# Tuning a minibinder against a Halothiobacillus zinc-binding domain

The target is a chemoreceptor zinc-binding domain-containing protein from an unclassified Halothiobacillus.

Target sequence: MGMLNWLKARLSGDQTSELILKKGEEELHGLNLKEALDAHEAWNTRLKSILAGTSTESIQVSEIAQDCNCHLGKWIYGSGKKSHSSYEEYAILRKTHAEFHLCAGEILMEHQAGNHDVAENLLKSKFRNLSNRIQLDLVRLFTKA

Starting binder: MTEEEKKMKEILDEMLDIIAKLIRMAFEEMEKTGSTRITRSLLKILFSLYQMNQNAIRKYNSI

This is the structural model for those sequences.
């Protein structure tokens, strides 16, 4: 079963599918596909906890909006840039990932301003969609490279 | 896609990065100064521009 078909199942809620990677498909110059997918999926849980008030995390809106500090962002602006900057799939991933972080900043901003319904709506709609698109963009890049 | 359309897509791609930088700068200013209605209004404008720019780029990607 290919990476794209596995991802489509994962995004539809099917956790019974197992990702089977061929030799050399699991890592791209220091970026492990499964770890990257899992780390970005964890962002939804992280923001849910902040909005619910169950997180003790102290984070600034400007920090969360930066796309260069997370695991994927460090790869994008580090070894990923050096090795894959000519790929259209890399350019798409970078832009989607930047938009994801801007959306996270918007969510946190609205939450801190007391606009809880707006923050929750962004998390469930725009942010969820961007998270799914990052996973798709990652799989497409790994398949191309 | 025509050469003219390709050039326009490149301009829109660059504009996207500029708008993102402006959004991040506005977030920083809001946090340093304690935020005002003006800063919040600016952010709404910038996010609208970002979305319009993305929509325009997506139209070129579908050609």
């Amino acid at each position: 079963m290919g990476m794209l078909n596995w991802l489509k199942a994962r995004l539809s809620g099917d956790q019974t599918s197992e990702l089977i990677l061929k030799k050399g498909e699991e890592e791209l110059h220091g970026l492990n596909l499964k770890e990257a997918l899992d780390a970005h999926e964890a962002w939804n849980t992280r923001l849910k906890s902040i909005l619910a008030g169950t997180s003790t995390e102290s984070i600034q809106v400007s920090e969360i909006a930066q796309d260069c500090n997370c695991h994927l962002g460090k790869w994008i602006y580090g070894s990923g840039k050096k090795s894959h900057s000519s790929y259209e799939e890399y350019a798409i991933l970078r832009k989607t990932h930047a938009e994801f972080h801007l959306c996270a900043g918007e969510i946190l901003m609205e939450h801190q301003a007391g606009n809880h319904d707006v923050a929750e709506n962004l998390l469930k709609s725009k942010f969820r969609n961007l998270s799914n698109r990052i996973q798709l963009d990652l799989v497409r890049l790994f398949t191309k490279a | 896609m025509t050469e003219e359309e390709k050039k326009m897509k490149e301009i829109l791609d660059e504009m996207l990065d500029i708008i993102a930088k402006l959004i991040r700068m506005a977030f920083e200013e809001m946090e340093k100064t304690g935020s005002t209605r003006i800063t919040r209004s600016l952010l709404k404008i910038l996010f609208s521009l970002y979305q319009m720019n993305q929509n325009a780029i997506r139209k070129y990607n579908s050609i």

Every structure and binding verdict here comes from computation, with no experimental measurement behind it.

## The first helix and target residues 60–67

Is the R24V/E31K mutant a downgrade from the starting design?

Result: Yes, a large predicted downgrade. Both edits lie in the binder's first helix. V24 still touches target A65 and Q66, but gives up arginine's backbone hydrogen bond to A65, salt bridge to D67 and contact with L102. K31 loses glutamate's hydrogen bonds to target V61 and S62. Either loss could matter.

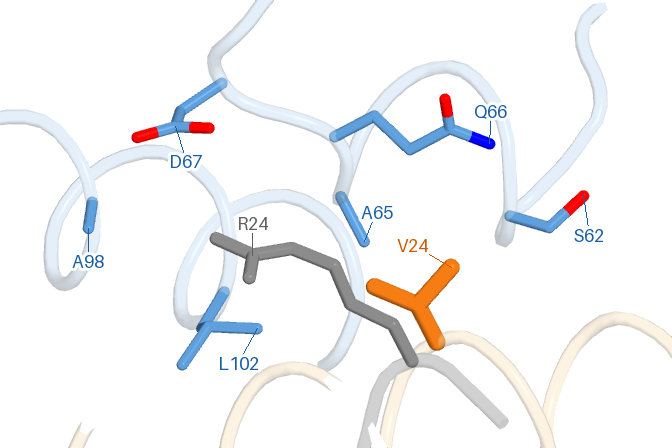
R24V near target A65, Q66 and D67, with the old side chain gray, the new one orange and target residues blue. These views use one predicted model apiece and draw its polar contacts as dashes; some don't hold up in repeat predictions, and the text doesn't count them.

How does R24W/R40N/R58E affect binding strength?

Result: Predicted strength decreases. W24 keeps the hydrogen bond to target A65 but cannot form a salt bridge with D67. On the binder's second helix, N40 and E58 lose bridges to target E110 and E99. Removing positive partners for these acids plausibly adds up.

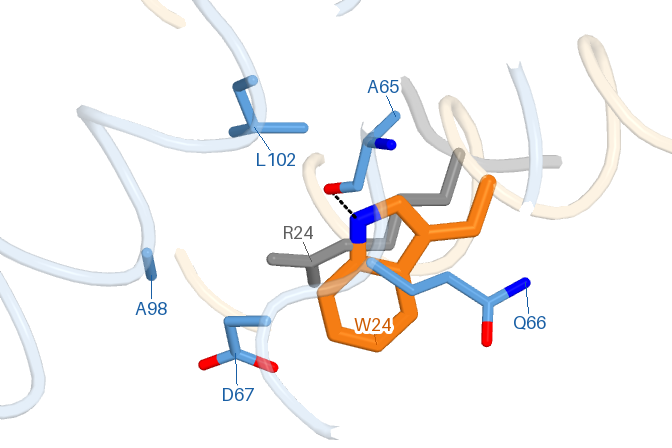
R24W beside target A65, Q66, D67 and L102.

Can E31H/Q54K be regarded as beneficial for engaging the target?

Result: No, it is predicted to be inconsequential. H31 hydrogen-bonds to target Q60 in place of V61 and S62, while K54, on the second helix, turns a hydrogen bond with target E99 into a salt bridge. A loss and a gain may cancel, and the starting design remains the current lead.

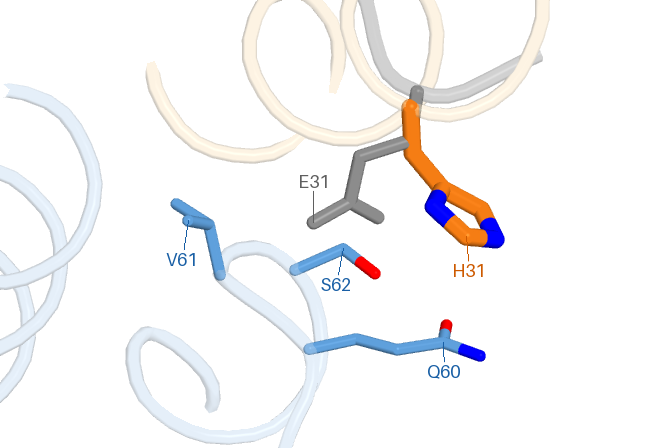
E31H beside target Q60, V61 and S62.

## Around target L102 and its charged neighbors

Should D17L/F47E count as a downgrade from the current lead?

Result: Yes, a steep one, with no reliable complex predicted. In the lead, first-helix D17 pairs with target R94, and second-helix F47 rests against target L102 and E106. Leucine cannot make that pair, and glutamate would put negative charge beside E106.

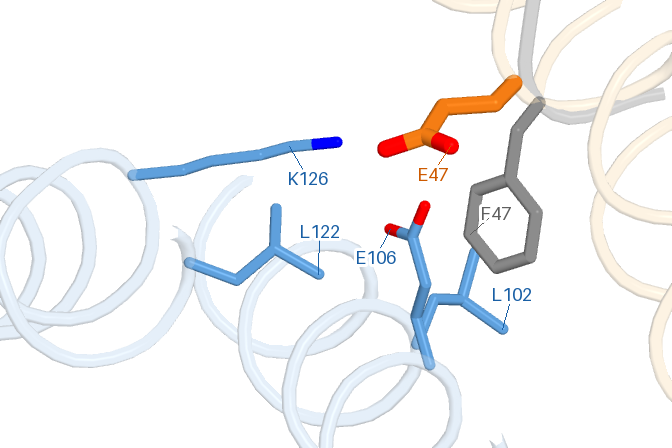
F47E overlaid on the earlier design's pose, near target L102 and E106.

What does D13S/I23L/R40S do to binding strength?

Result: Predicted strength falls sharply, and the binder's placement becomes uncertain. The serines remove the charges that paired with target K95 and E110. Leucine reshapes the first-helix side chain that met target L102. Their separate effects are unknown.

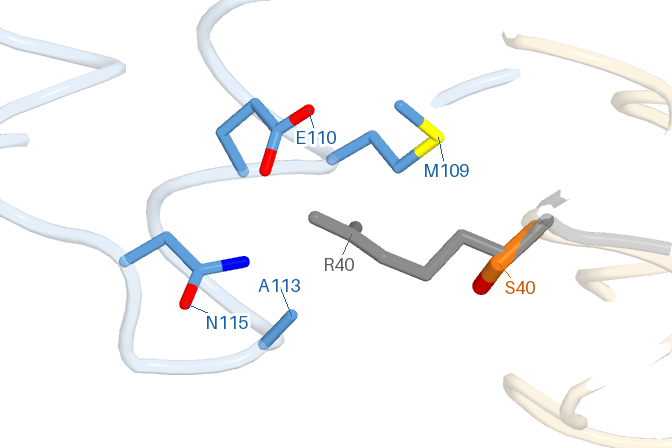
R40S overlaid on the earlier design's pose, near target M109 and E110.

Does D17W/I23L/E31V help engage the target?

Result: No, it is predicted to be very detrimental, again without a trustworthy pose. Tryptophan cannot pair with target R94, and valine's side chain cannot hydrogen-bond to target V61 or S62. I23L recurs, so it is suspect despite looking conservative, though it is not tested alone.

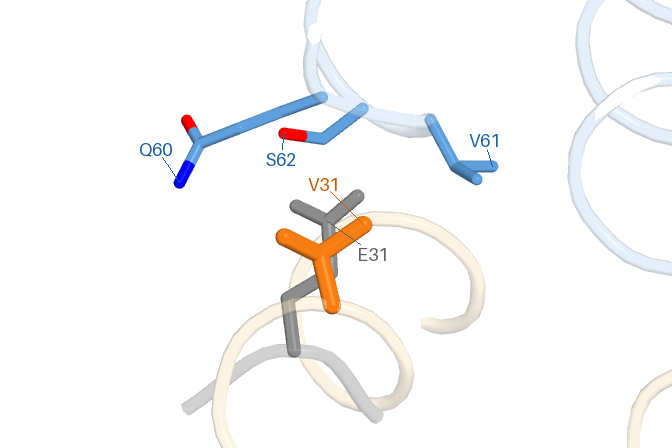
E31V overlaid on the earlier design's pose, beside target Q60, V61 and S62.

Is D17N/F47M a step down?

Result: Yes, a large predicted step down. Neutral N17 loses target R94, and M47 touches target E106 but no longer L102. The binder shifts, pulling its F27 away from target S62 and M109. Asparagine is nearly aspartate's shape, hinting that charge matters at 17.

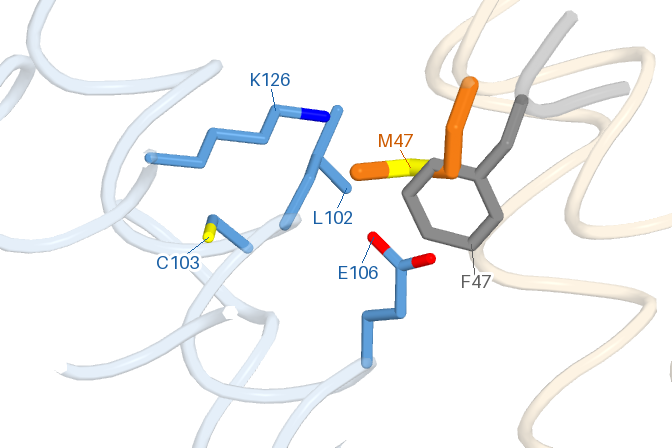
F47M near target L102 and E106.

What is the impact of F27E/R40F on binding strength?

Result: Predicted strength drops steeply, leaving no dependable pose. The lead's first-helix F27 nestles among target V61, S62, A65, G105 and M109. Burying a charge in this largely nonpolar pocket is probably costly. F40 also cannot form a salt bridge with target E110.

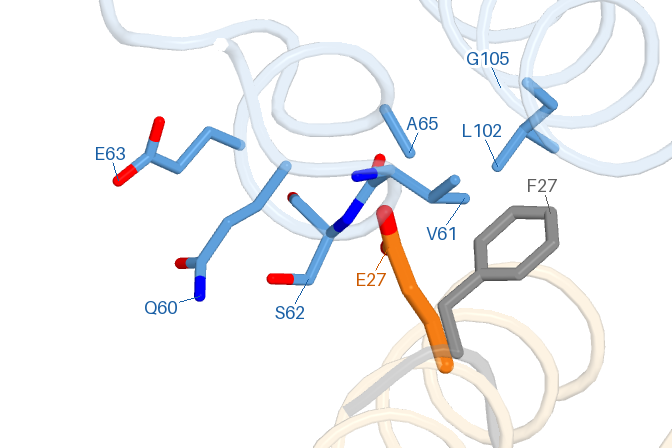
F27E overlaid on the earlier design's pose, among target V61, S62, A65 and G105.

Is L16Q/D17A/Y50R beneficial?

Result: No, it is strongly detrimental in the prediction. First-helix Q16 gains a hydrogen bond to target E99, and second-helix R50 forms a salt bridge with E99 while still touching target L102. However, A17 loses target R94, and binder R40 loses target E110. New polar contacts do not guarantee a better interface.

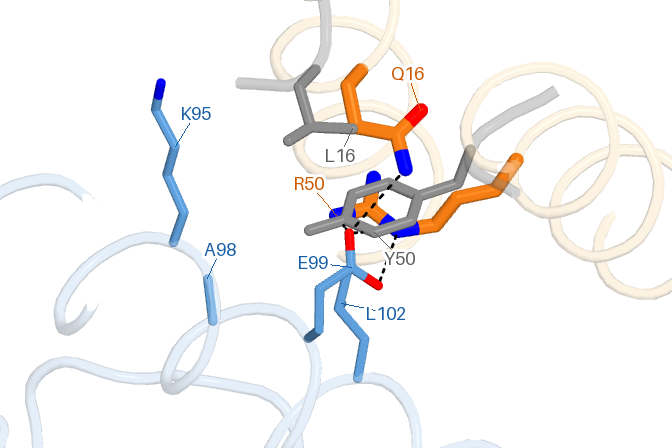
Y50R and L16Q near target K95, E99 and L102.

Does R40K/F47M/Q54G rank below the current lead?

Result: Yes, it is a predicted downgrade. K40 preserves the bridge to target E110, and M47 here retains target L102 and E106. G54 loses target E99, and glycine also tends to destabilize helices, making it a plausible but unproven cause.

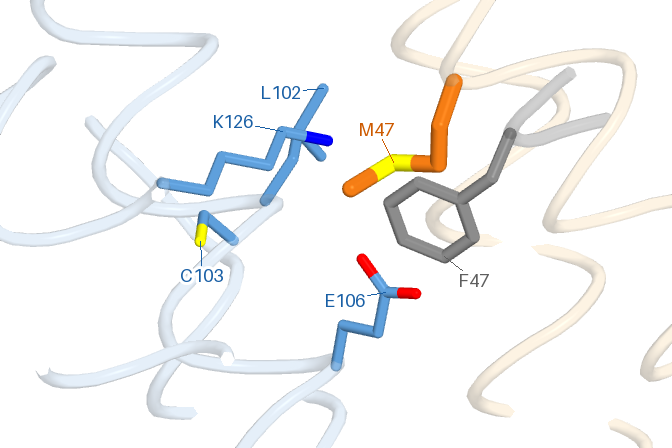
F47M beside target L102, E106 and K126.

## The polar edges of the interface

How does E31D/R58F change binding strength?

Result: Predicted strength increases, and this mutant becomes the current lead. The shorter D31 still hydrogen-bonds to the backbone and side chain of target S62, near the start of a helix, where acids are generally well suited. F58 makes no lasting contact, giving up the bridge to target E99 but removing a positive charge near target R133. Binder D17 also gains a bridge to target K95 as D13 loses one. Either edit could be responsible.

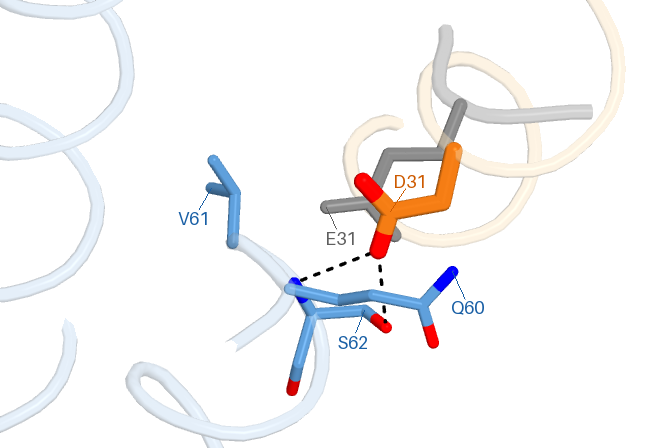
E31D beside target Q60, V61 and S62.

Can L16E/S35N/Q51H be considered helpful?

Result: Yes, it is predicted to be beneficial, and all three edits carry forward. Where leucine only grazed target K95, E16 forms a salt bridge. N35, in the binder's loop, hydrogen-bonds to target Q112 and the M109 backbone. Second-helix H51 hydrogen-bonds to target K126. Engaging these previously idle positions seems to outweigh binder R40's lost bridge to target E110.

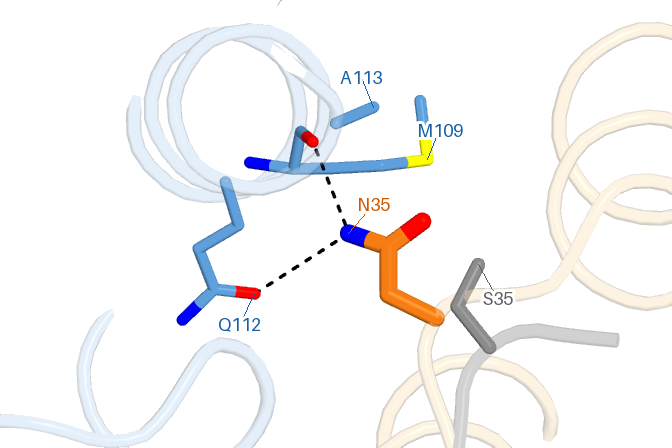
S35N beside target M109, Q112 and A113.

Is R24S/K44A/F47R a downgrade?

Result: Yes, a large one by prediction. S24 hydrogen-bonds to target Q66, but second-helix A44 loses lysine's bridge to target E110. R47 pairs with target E106, yet leaves L102 and approaches the like-charged K126. The binder shifts, breaking its E16 and D17 bridges to target K95 and R94, respectively.

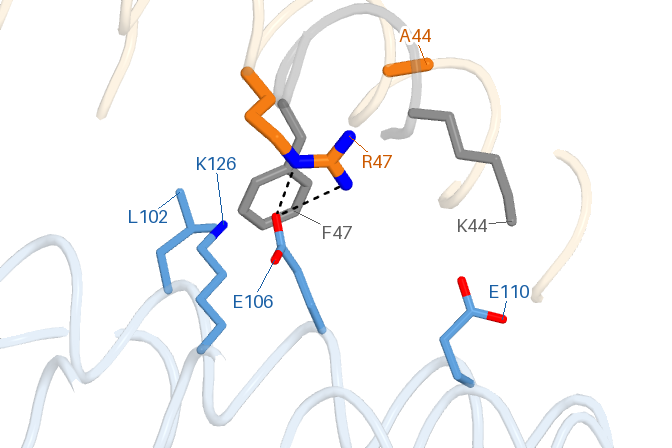
F47R and K44A near target L102, E106, E110 and K126.

What effect does D31G/N35M/F47V have on binding strength?

Result: Predicted strength decreases greatly, and no convincing pose emerges. Glycine and methionine remove the side chains that hydrogen-bonded to target V61, S62, M109 and Q112. Valine may also be too short to cover target L102 and E106.

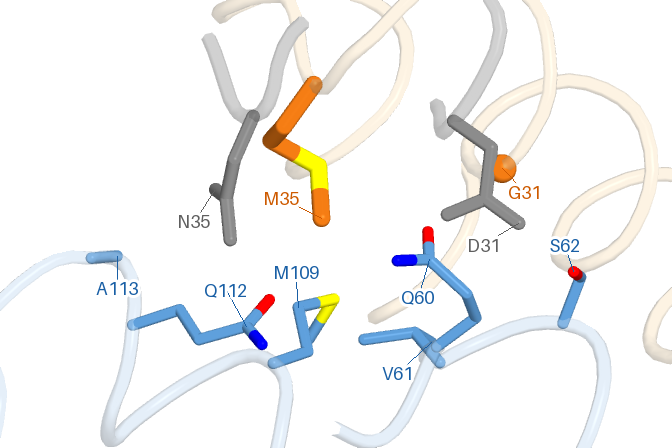
D31G and N35M near target V61, S62, M109 and Q112.

## Across the two binder helices

Does D17R/R24F/L43M improve engagement?

Result: No, it is predicted to be detrimental. F24 keeps the contacts with target A65 and Q66, which are all that R24 makes in the current lead. Second-helix M43 touches target M109, as leucine did. The clearer changes are R17's lost bridges to target R94 and K95, as expected from reversing the charge, and the loss of binder N35's hydrogen bonds.

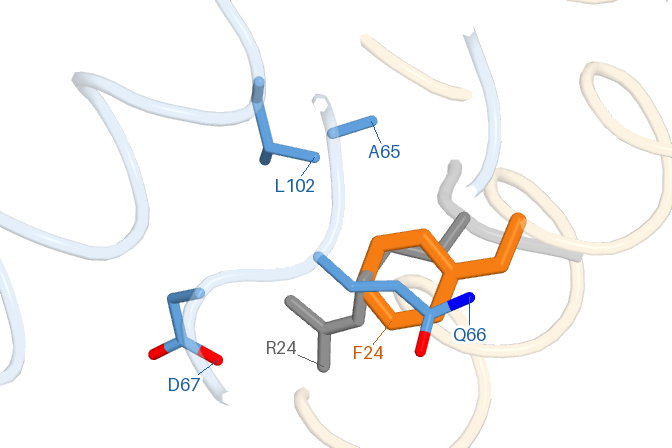
R24F near target A65, Q66 and D67.

Should D13E/E16L/E28R be considered a downgrade?

Result: No, it is essentially a lateral move in the prediction, and the lead stays. L16 loses the bridge to target K95, but E13 forms one, suggesting that either position can supply the acid. First-helix R28 touches target S62 just as glutamate did.

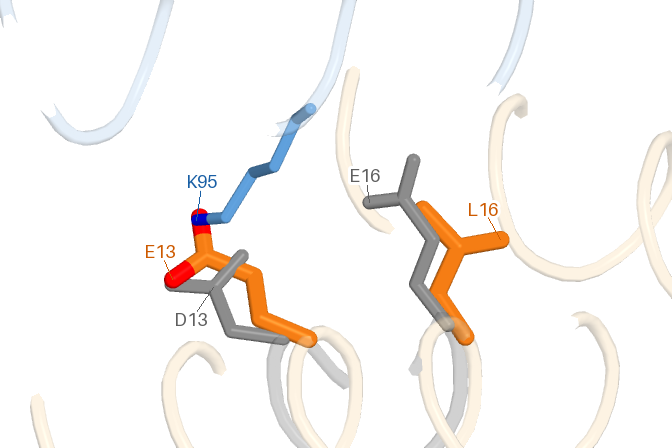
D13E and E16L beside target K95.

How does F27I/N35L/F47W alter binding strength?

Result: Predicted strength decreases sharply. I27 touches target V61 and S62 but no longer reaches A65, G105 or M109, suggesting that a smaller hydrophobic side chain underfills the pocket. L35 loses the loop's hydrogen bonds and only brushes target A113. W47 preserves phenylalanine's contacts.

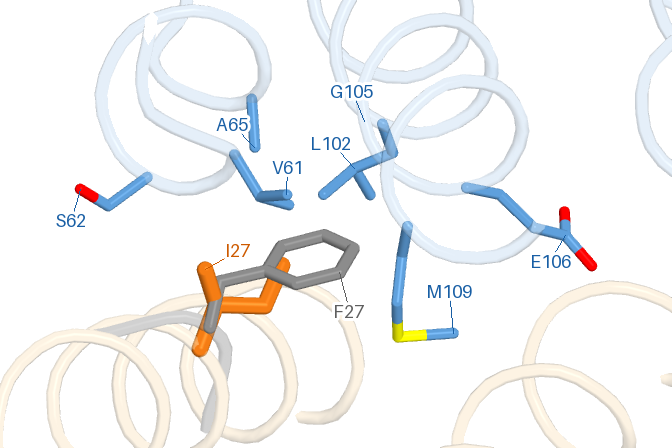
F27I among target V61, S62, A65, G105 and M109.

Is R24V/L43A/F47L beneficial for engaging the target?

Result: Yes, it is predicted to be beneficial, and it becomes the current lead. V24 retains only target Q66, A43 just grazes target M109, and L47 retains only target E106, while binder K44 gains contact with M109. These mostly reduced contacts do not explain the gain. R24V fared badly alongside E31K, so its companions or the surrounding sequence evidently matter.

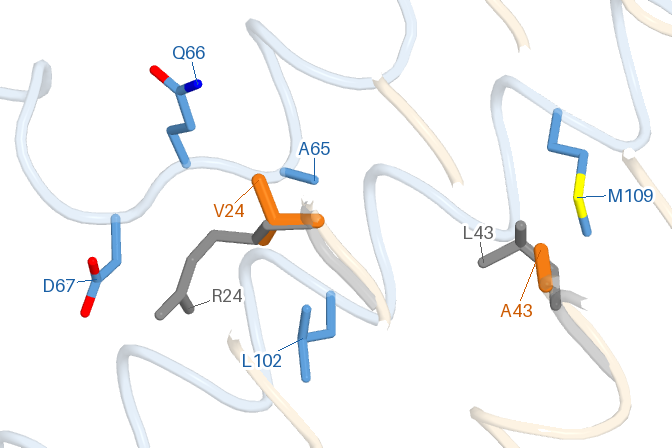
R24V and L43A near target A65, Q66 and M109.

## What the target asks of a binder

The best design combines L16E, R24V, E31D, S35N, L43A, F47L, Q51H and R58F. It is predicted to bind far better than the start, with a confidently modelled interface.

Final binder: MTEEEKKMKEILDEMEDIIAKLIVMAFEEMDKTGNTRITRSLAKILLSLYHMNQNAIFKYNSI

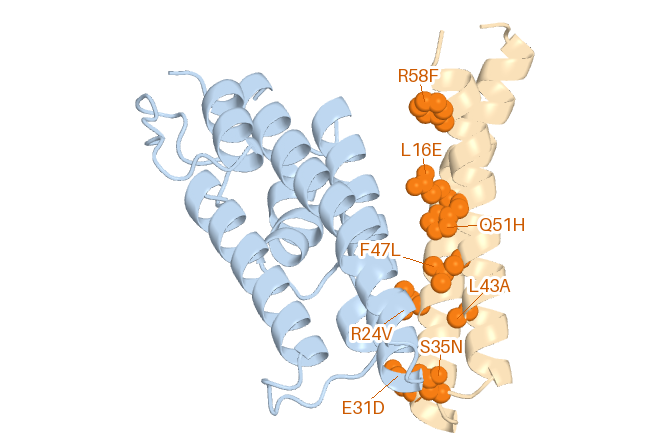
The whole final complex, with the target pale blue, the binder pale orange and side chains that differ from the start as orange spheres.

Because edits always come in groups, each position's preference is an inference. The predictions favor a nonpolar center, with binder F27 filling the pocket lined by target V61, A65, G105 and M109. Binder I23 and Y50 cover target L102, and M30 covers target M109.

Around that center, they favor matched polar side chains. Target R94 and K95 suit an acid at binder position 17, supported by another at 13 or 16. Binder D31 hydrogen-bonds to target V61 and S62, and N35 to target M109 and Q112. Binder K44, H51 and Q54 meet target E110, K126 and E99, respectively.

The predictions disfavor a charged or smaller residue at binder position 27, loss of the acid at 17, a charge at 47 and nonpolar replacements at 31 or 35. Bulk at 24, 43 and 47 appears optional, since the best design has smaller nonpolar side chains at all three.